A nanobody against a Bradyrhizobium short-chain dehydrogenase

The surface our nanobody covers is one face of a helix, together with the loop and strand that follow it, where exposed hydrophobic side chains lie beside charged ones. The target is a short-chain dehydrogenase from Bradyrhizobium, possibly just one domain of it. All the structures and rankings here come from computer predictions, and none has been tested by experiment.

Here is the target: MSGELRNCNVVITGASAGVGRAAAHRFARAGARVGLIARDADALNDVKGELEGLGGAGFVAPADVSNPDEVFAAADSIVRQFGPIDVWINDAMVTVFSPVWKTSRA

And here is the starting nanobody: QVQLVESGGGLVQAGGSLRLSCAASGFTSPIYNTYWYRQAPGKEREWVAAIIPSDGTTEYADSVKGRFTISRDNAKNTVYLQMNSLKPEDTAVYYCYVLSGGAYWGQGTQVTVSA

Folding the sequences together gives this model.
Amino acid sequence: MSGELRNCNVVITGASAGVGRAAAHRFARAGARVGLIARDADALNDVKGELEGLGGAGFVAPADVSNPDEVFAAADSIVRQFGPIDVWINDAMVTVFSPVWKTSRA
Amino acid sequence: QVQLVESGGGLVQAGGSLRLSCAASGFTSPIYNTYWYRQAPGKEREWVAAIIPSDGTTEYADSVKGRFTISRDNAKNTVYLQMNSLKPEDTAVYYCYVLSGGAYWGQGTQVTVSA
Repeated sequence: MSGELRNCNVVITGASAGVGRAAAHRFARAGARVGLIARDADALNDVKGELEGLGGAGFVAPADVSNPDEVFAAADSIVRQFGPIDVWINDAMVTVFSPVWKTSRA
Repeated sequence: QVQLVESGGGLVQAGGSLRLSCAASGFTSPIYNTYWYRQAPGKEREWVAAIIPSDGTTEYADSVKGRFTISRDNAKNTVYLQMNSLKPEDTAVYYCYVLSGGAYWGQGTQVTVSA
């Protein structure tokens, strides 16, 4: 039951506070590896420590989320660290990705 | 609807060349980071190459450096993988993986390299 998301790679933008930080905790309790994207590197380091205490893993990738180039450079660092991202969460949208042959969406 | 379609795979003899394409449709913005992965029967999926438009970076796994070249045609929203000097150990299903407002996998294209 714990660790049901072991080997699941999650990226969360806005991860330093609020809903994003809470989402990071939930994924970490399930054993996920969480890439943390926000501007405040110190806050992200605090979140990383919290995730590790919950049984998951965190990777701090600071970026100005209003700047797509910074976000995608940060995402590349997470892909290098953890491998392909399975779940991408931002303030307005959650994208859950599985192998294309398993998804029901066109 | 975002779709990624790989093409260009096939059967080729060792030493030969193939050019894979990853064509994107349904994206509302240009494709950002693009990666090629491959998976041989009975093995875990492994990274092959990456192109990161934000800084122009291209990167390659050690096993393909000097033989494979990743490139991008922004006008066509298509990324290519030129594979030269192919070896039997390059036999695999090749997948493109794209980060663009989300994360997306193509269906894959089979490359078979005979001795």

We number straight along each chain, without an antibody numbering scheme. At the outset, the binder's CDR1 and CDR2 lie along the target helix, from Pro68 to Arg80. CDR3 meets target Phe72, Pro84, Ile85, Trp88 and Phe97. From the framework, binder Tyr37 and Trp105 rest against target Pro84, and binder Tyr95 against target Trp101. Every edit is to the binder, and each mutant is compared with the parent sequence, meaning the best design so far.

1. We begin with A103Y in CDR3, where the alanine only grazes target Ile85 and Phe97. The mutant ranks far worse, and the prediction cannot place it reliably on the target. A rigid aromatic ring may be hard to accommodate where a methyl group sat.

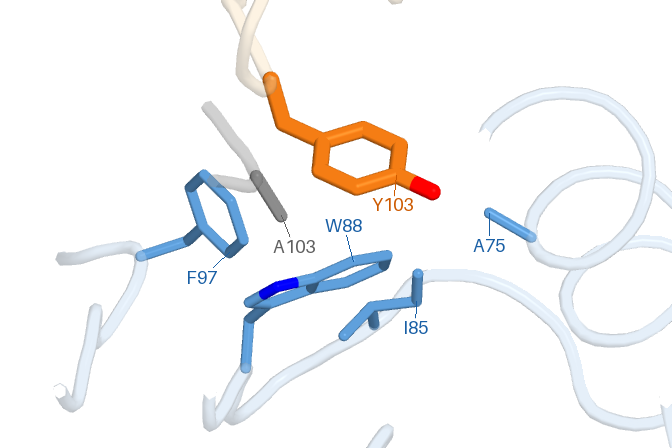
A103Y near target Ile85, Trp88 and Phe97, with the old side chain gray, the new one orange and target residues blue. Throughout, dashed lines are the polar contacts of just the one model drawn; some don't hold up in repeat predictions, and the text doesn't count them.

2. Next is Y32H/A103L/Y104M. Tyr32 in CDR1 touches target Pro68 and Phe72; in CDR3, Ala103 brushes target Ile85 and Phe97, and Tyr104 leans on that same phenylalanine. This one ranks better and becomes the parent sequence. The pose shifts: His32 keeps Phe72, Leu103 lies along target Ile85, Asp86, Val87 and Trp88, and Met104 has no lasting partner. Binder Leu99 leaves target Phe72. Leucine's reach could help, but this mutant cannot separate the edits.

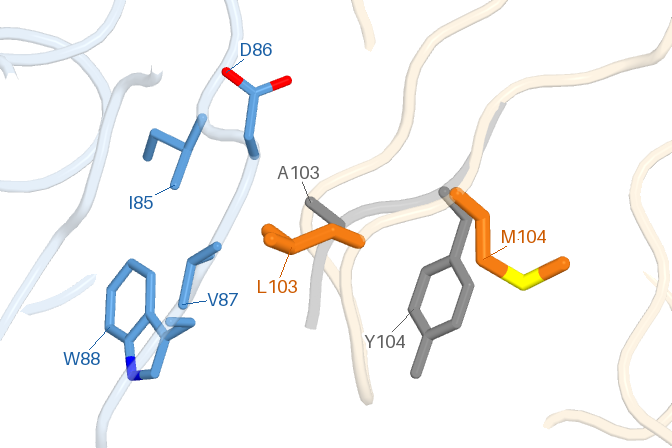
A103L/Y104M beside target Ile85, Asp86, Val87 and Trp88.

3. Consider N33D/Y35F/S54T. In CDR1, Asn33 touches target Phe72 and hydrogen-bonds to its backbone, while Tyr35 hydrogen-bonds to target Asp76 and rests on Val79. Ser54 in CDR2 meets target Asp69. The combination ranks far worse, with no dependable binding geometry. Phenylalanine lacks tyrosine's hydroxyl, and aspartate trades a hydrogen-bond donor for negative charge near an acidic helix; either might be costly.

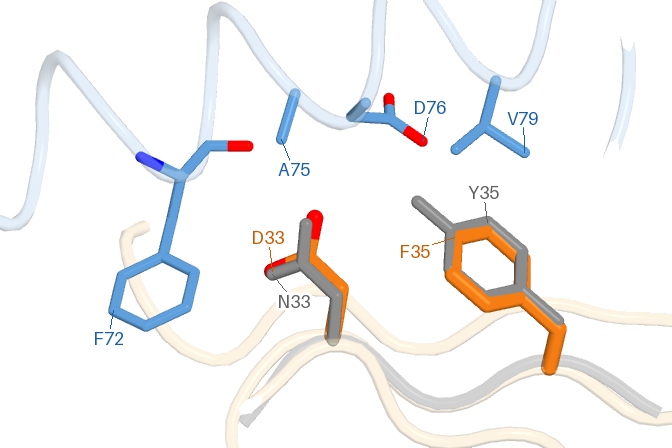
N33D/Y35F with target Phe72, Asp76 and Val79.

4. In T28M/L99Q, the CDR1 threonine has no regular target partner, and the CDR3 leucine sits against target Ile85. We get a mutant that ranks far worse and has no convincing placement. A polar amide probably suits this hydrophobic spot poorly, though the methionine may contribute.

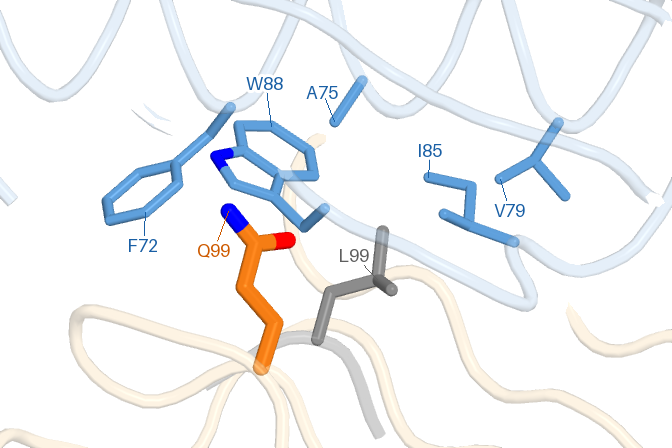
L99Q among target Phe72, Val79, Ile85 and Trp88.

5. H32F/I52K/L99W replaces the histidine on target Phe72, the CDR2 isoleucine on target Asp76, and the leucine on target Ile85. It ranks far worse, and its position on the target is uncertain. Lysine might have paired with Asp76, but we see no evidence of that. Each new residue is larger, so crowding is one possibility.

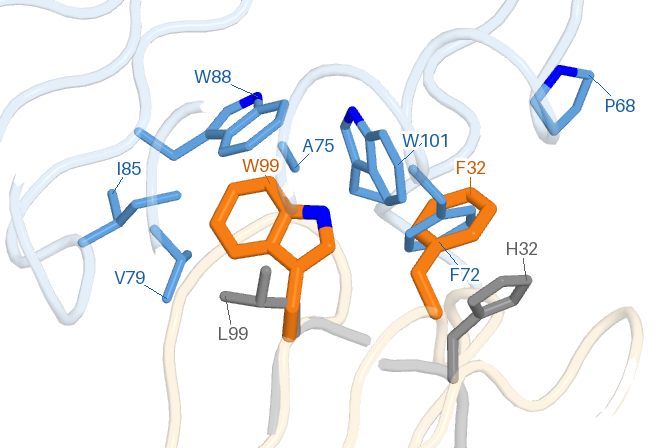
H32F/L99W with target Pro68, Phe72, Ile85 and Trp88.

6. Now take E59D/Y97N. Glu59 in CDR2 forms a salt bridge with target Arg80. Tyr97 in CDR3 lies against target Pro84 and hydrogen-bonds to the backbone of Ile85. The pair ranks far worse, and no trustworthy complex emerges. Both replacements are shorter, so they may keep polar character yet fail to reach their partners.

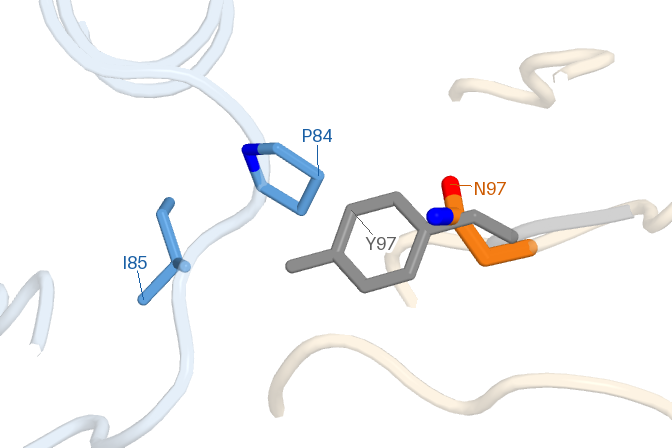
Y97N beside target Pro84 and Ile85.

7. With H32Y/P53T/L103A, we change the histidine on target Phe72, a CDR2 proline with no stable target contact, and the leucine along target Ile85 to Trp88. The result ranks worse. Tyr32 touches Pro68 and Phe72, Thr53 finds no partner, and Ala103 just brushes Ile85. Binder Trp47 gains target Arg80, and binder Leu99 regains Phe72. The lost leucine packing might matter, but so might either of the other edits.

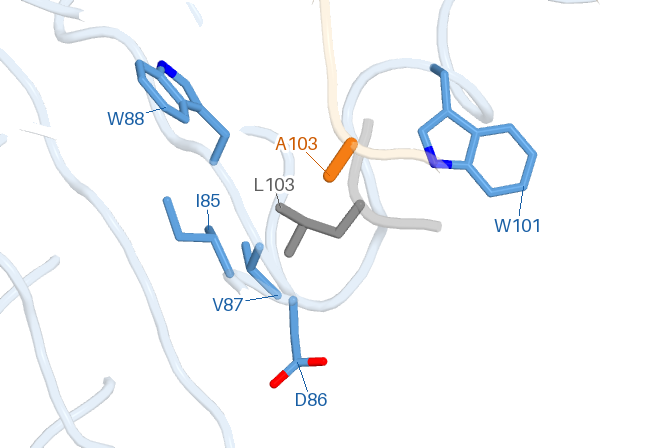
L103A beside target Ile85, Asp86, Val87 and Trp88.

8. H32Y/N33Y alters neighboring CDR1 residues that both touch target Phe72, with Asn33 also bonding to its backbone. This mutant ranks far worse and cannot be positioned with confidence. Losing the asparagine's hydrogen bond is a plausible cost, although we cannot separate it from the change next door.

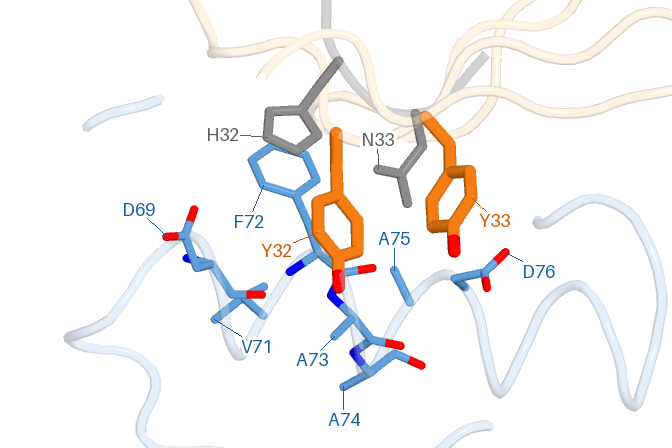
H32Y/N33Y along the target helix at Asp69, Phe72, Ala73 and Asp76.

9. Here is H32Y alone, again replacing the histidine against target Phe72. By itself, the edit ranks far worse. Yet Tyr32 still touches Phe72, and binder Leu99 picks it up too, so the contacts do not explain the drop. We do learn that histidine is preferred in this background, which suggests it contributed to the gain in mutant 2.

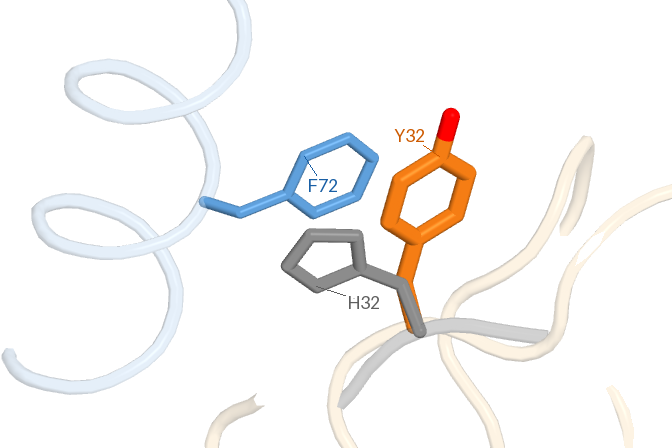
H32Y next to target Phe72.

10. L99F/L103S changes the CDR3 leucines, the first on target Ile85 and the second along Ile85 to Trp88. It ranks about the same, and we keep the parent sequence. Phe99 spreads over target Phe72, Ala75, Ile85 and Trp88. Ser103 hydrogen-bonds to the Ile85 backbone and touches target Phe97, while binder Tyr97 gains target Val79. Packing gained at one position may offset packing lost at the other.

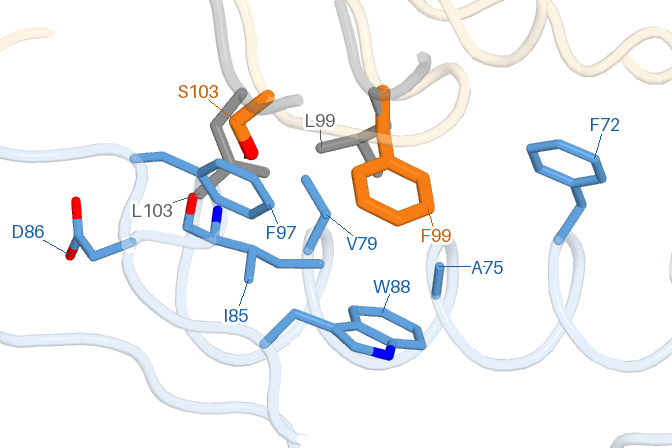
L99F/L103S with target Phe72, Ala75, Ile85, Trp88 and Phe97.

11. In S54F/L103F, phenylalanines replace the serine on target Asp69 and the leucine along target Ile85 to Trp88. Far worse is how this one ranks. Phe54 touches Asp69 and Ala73, and Phe103 meets target Ile85, Asp86, Trp88, Val96 and Phe97. Broader contact evidently need not help. A nonpolar ring may be a poor neighbor for Asp69, and a ring at 103 recalls mutant 1.

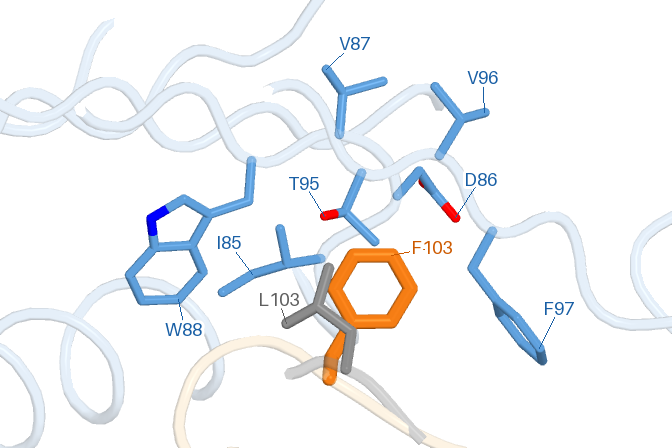
L103F near target Ile85, Asp86, Trp88, Val96 and Phe97.

12. N33A/I52M replaces the asparagine bonded to target Phe72's backbone and the isoleucine against target Asp76. The mutant ranks far worse, without a credible docked arrangement. Alanine has no side-chain donor, and methionine is more flexible than isoleucine, so either could loosen the fit along the helix.

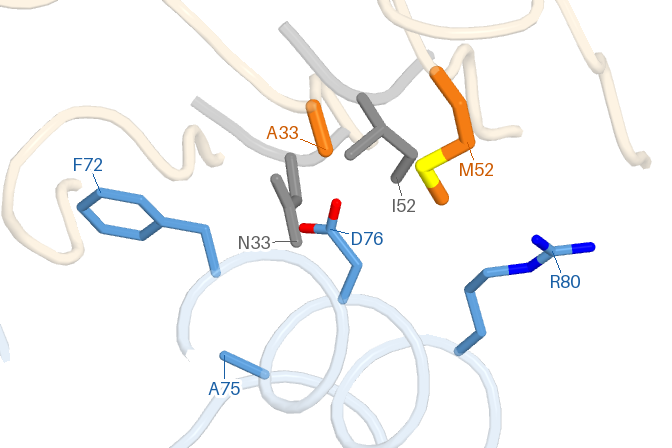
N33A/I52M with target Phe72, Asp76 and Arg80.

13. I52N changes only the isoleucine that rests on target Asp76. This single edit ranks far worse and leaves the pose unresolved. Although Asp76 is charged, a polar neighbor is no improvement. The branched, nonpolar shape of isoleucine probably matters, which would also fit the mutants carrying lysine or methionine here.

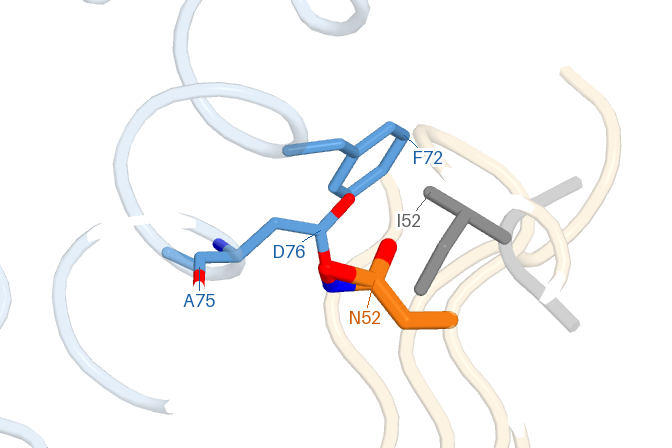
I52N near target Phe72, Ala75 and Asp76.

14. Then comes N33T/Y35G/L103I, affecting the hydrogen bonds to target Phe72 and Asp76, the contact with Val79, and the packing along Ile85 to Trp88. Together they rank far worse, and the prediction offers no reliable placement. Removing the whole Tyr35 side chain seems a likely cause, so we learn little about isoleucine at 103.

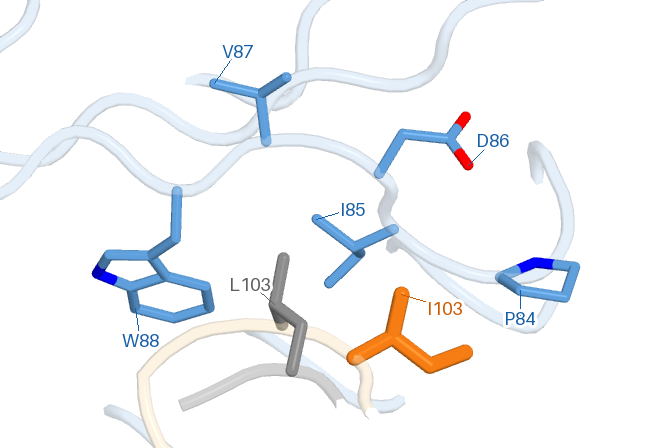
L103I beside target Pro84, Ile85, Val87 and Trp88.

15. T28N/L99T changes the threonine with no consistent target contact and the leucine on target Ile85. It ranks worse. Asn28 also lacks a partner, and Thr99 only skims target Val79 and Ile85. Binder Asn33 loses its packing against target Phe72. Threonine is probably too short and polar to fill leucine's place, though the edit at 28 may play a part.

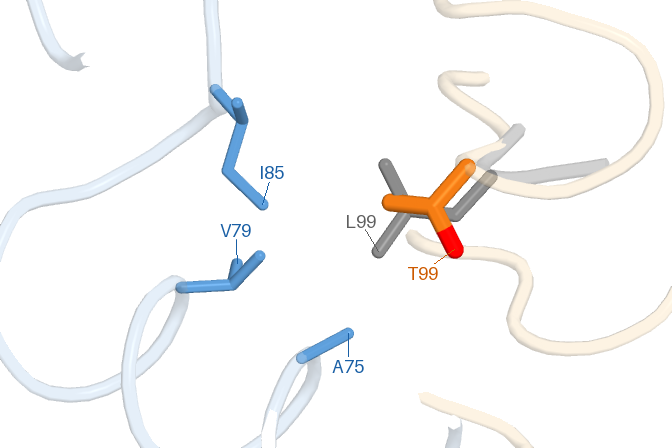
L99T near target Ala75, Val79 and Ile85.

16. M104Y restores the original tyrosine in CDR3, where methionine makes no sustained target contact. The mutant ranks better, and we carry it forward as the parent sequence. The pose shifts, but Tyr104 has no steady partner either, so direct contacts offer no explanation. It may support the shape of the loop.

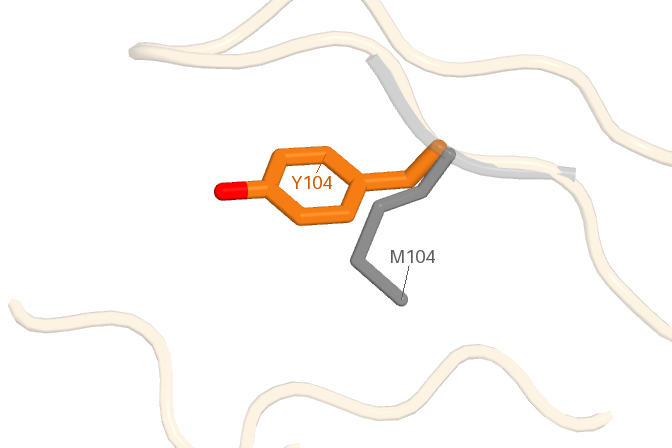
M104Y, with no target residue close enough to be drawn.

17. G101W/L103A changes a CDR3 glycine with no regular target contact and the leucine, which now touches target Phe97 as well as Ile85 to Trp88. This pair ranks far better and becomes the parent sequence. In a shifted pose, binder Trp101 lies against target Pro68, Val71 and Phe72, and its backbone hydrogen-bonds to target Asn90. Ala103 keeps Ile85, and binder Leu99 gains target Trp88. Binder Glu59 loses its packing against target Arg80 but retains the salt bridge. The indole covering a hydrophobic patch is the likely source of the gain, perhaps with alanine making room, but neither edit is tested alone.

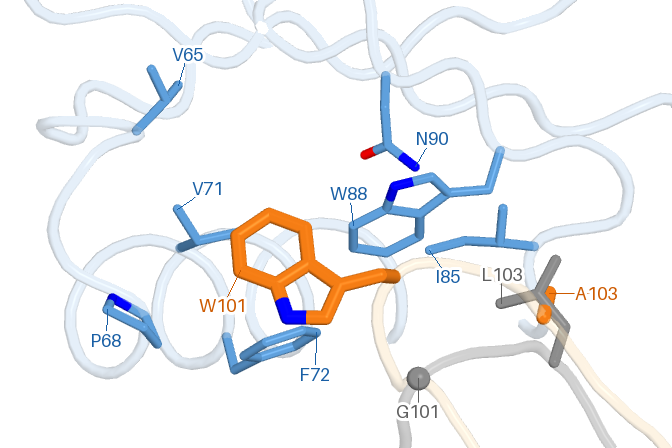
G101W/L103A with target Pro68, Val71, Phe72, Ile85 and Asn90.

18. In N33Y/S54N, we replace the asparagine bonded to target Phe72's backbone and the serine on target Asp69. The mutant ranks worse. Tyr33 touches Phe72, Ala73 and Asp76 without that hydrogen bond, and Asn54 has no lasting partner. Binder Ser29 and Ile31 gain Phe72, and Leu99 gains target Ala75. Meanwhile, binder His32, Ile52 and Tyr97 lose their packing on target Phe72, Asp76 and Ile85, respectively. The new contacts apparently do not repay those losses.

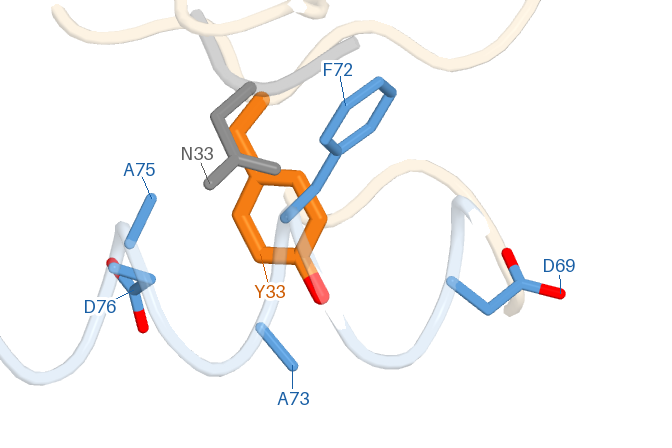
N33Y against target Phe72, Ala73 and Asp76.

The best design overall is mutant 17. It ranks far better than the start and has a confidently predicted interface, yet it differs only by Y32H/G101W, because positions 103 and 104 have returned to their original residues.

Its sequence is: QVQLVESGGGLVQAGGSLRLSCAASGFTSPIHNTYWYRQAPGKEREWVAAIIPSDGTTEYADSVKGRFTISRDNAKNTVYLQMNSLKPEDTAVYYCYVLSWGAYWGQGTQVTVSA

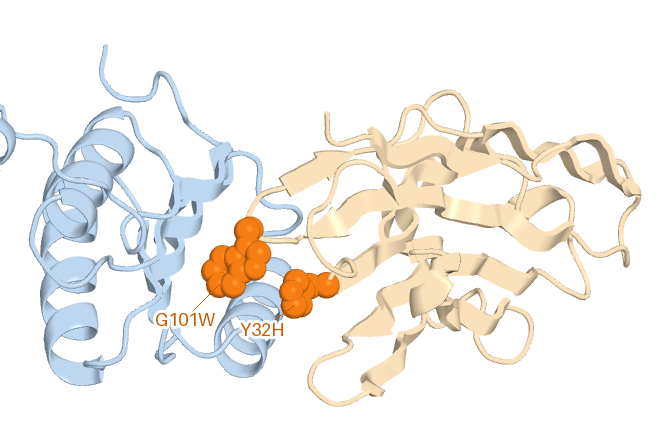
The whole final complex, with the target pale blue, the binder pale orange and the side chains that differ from the start as orange spheres.

So what does this target want? The predictions favor a large aromatic at binder position 101, tryptophan here, over target Pro68, Val71 and Phe72, paired with a small residue at 103. They favor a sizeable hydrophobic side chain at 99 against target Ile85 and Trp88. Binder Tyr97 bonds to the Ile85 backbone and joins Tyr37 and Trp105 around target Pro84. Tyrosine is preferred to methionine at 104, even without a steady contact.

Along the target helix, the predictions favor histidine over tyrosine at binder position 32, and branched, nonpolar Ile52 against target Asp76. They also favor keeping binder Asn33 for the Phe72 backbone, Tyr35 for Asp76, a small Ser54 beside Asp69, and Glu59 to reach Arg80, although these are only ever changed in combination. On the same evidence, avoid rings at 103, polar residues at 52 or 99, and edits that give up the established hydrogen bonds. Extra contacts alone do not promise stronger predicted binding.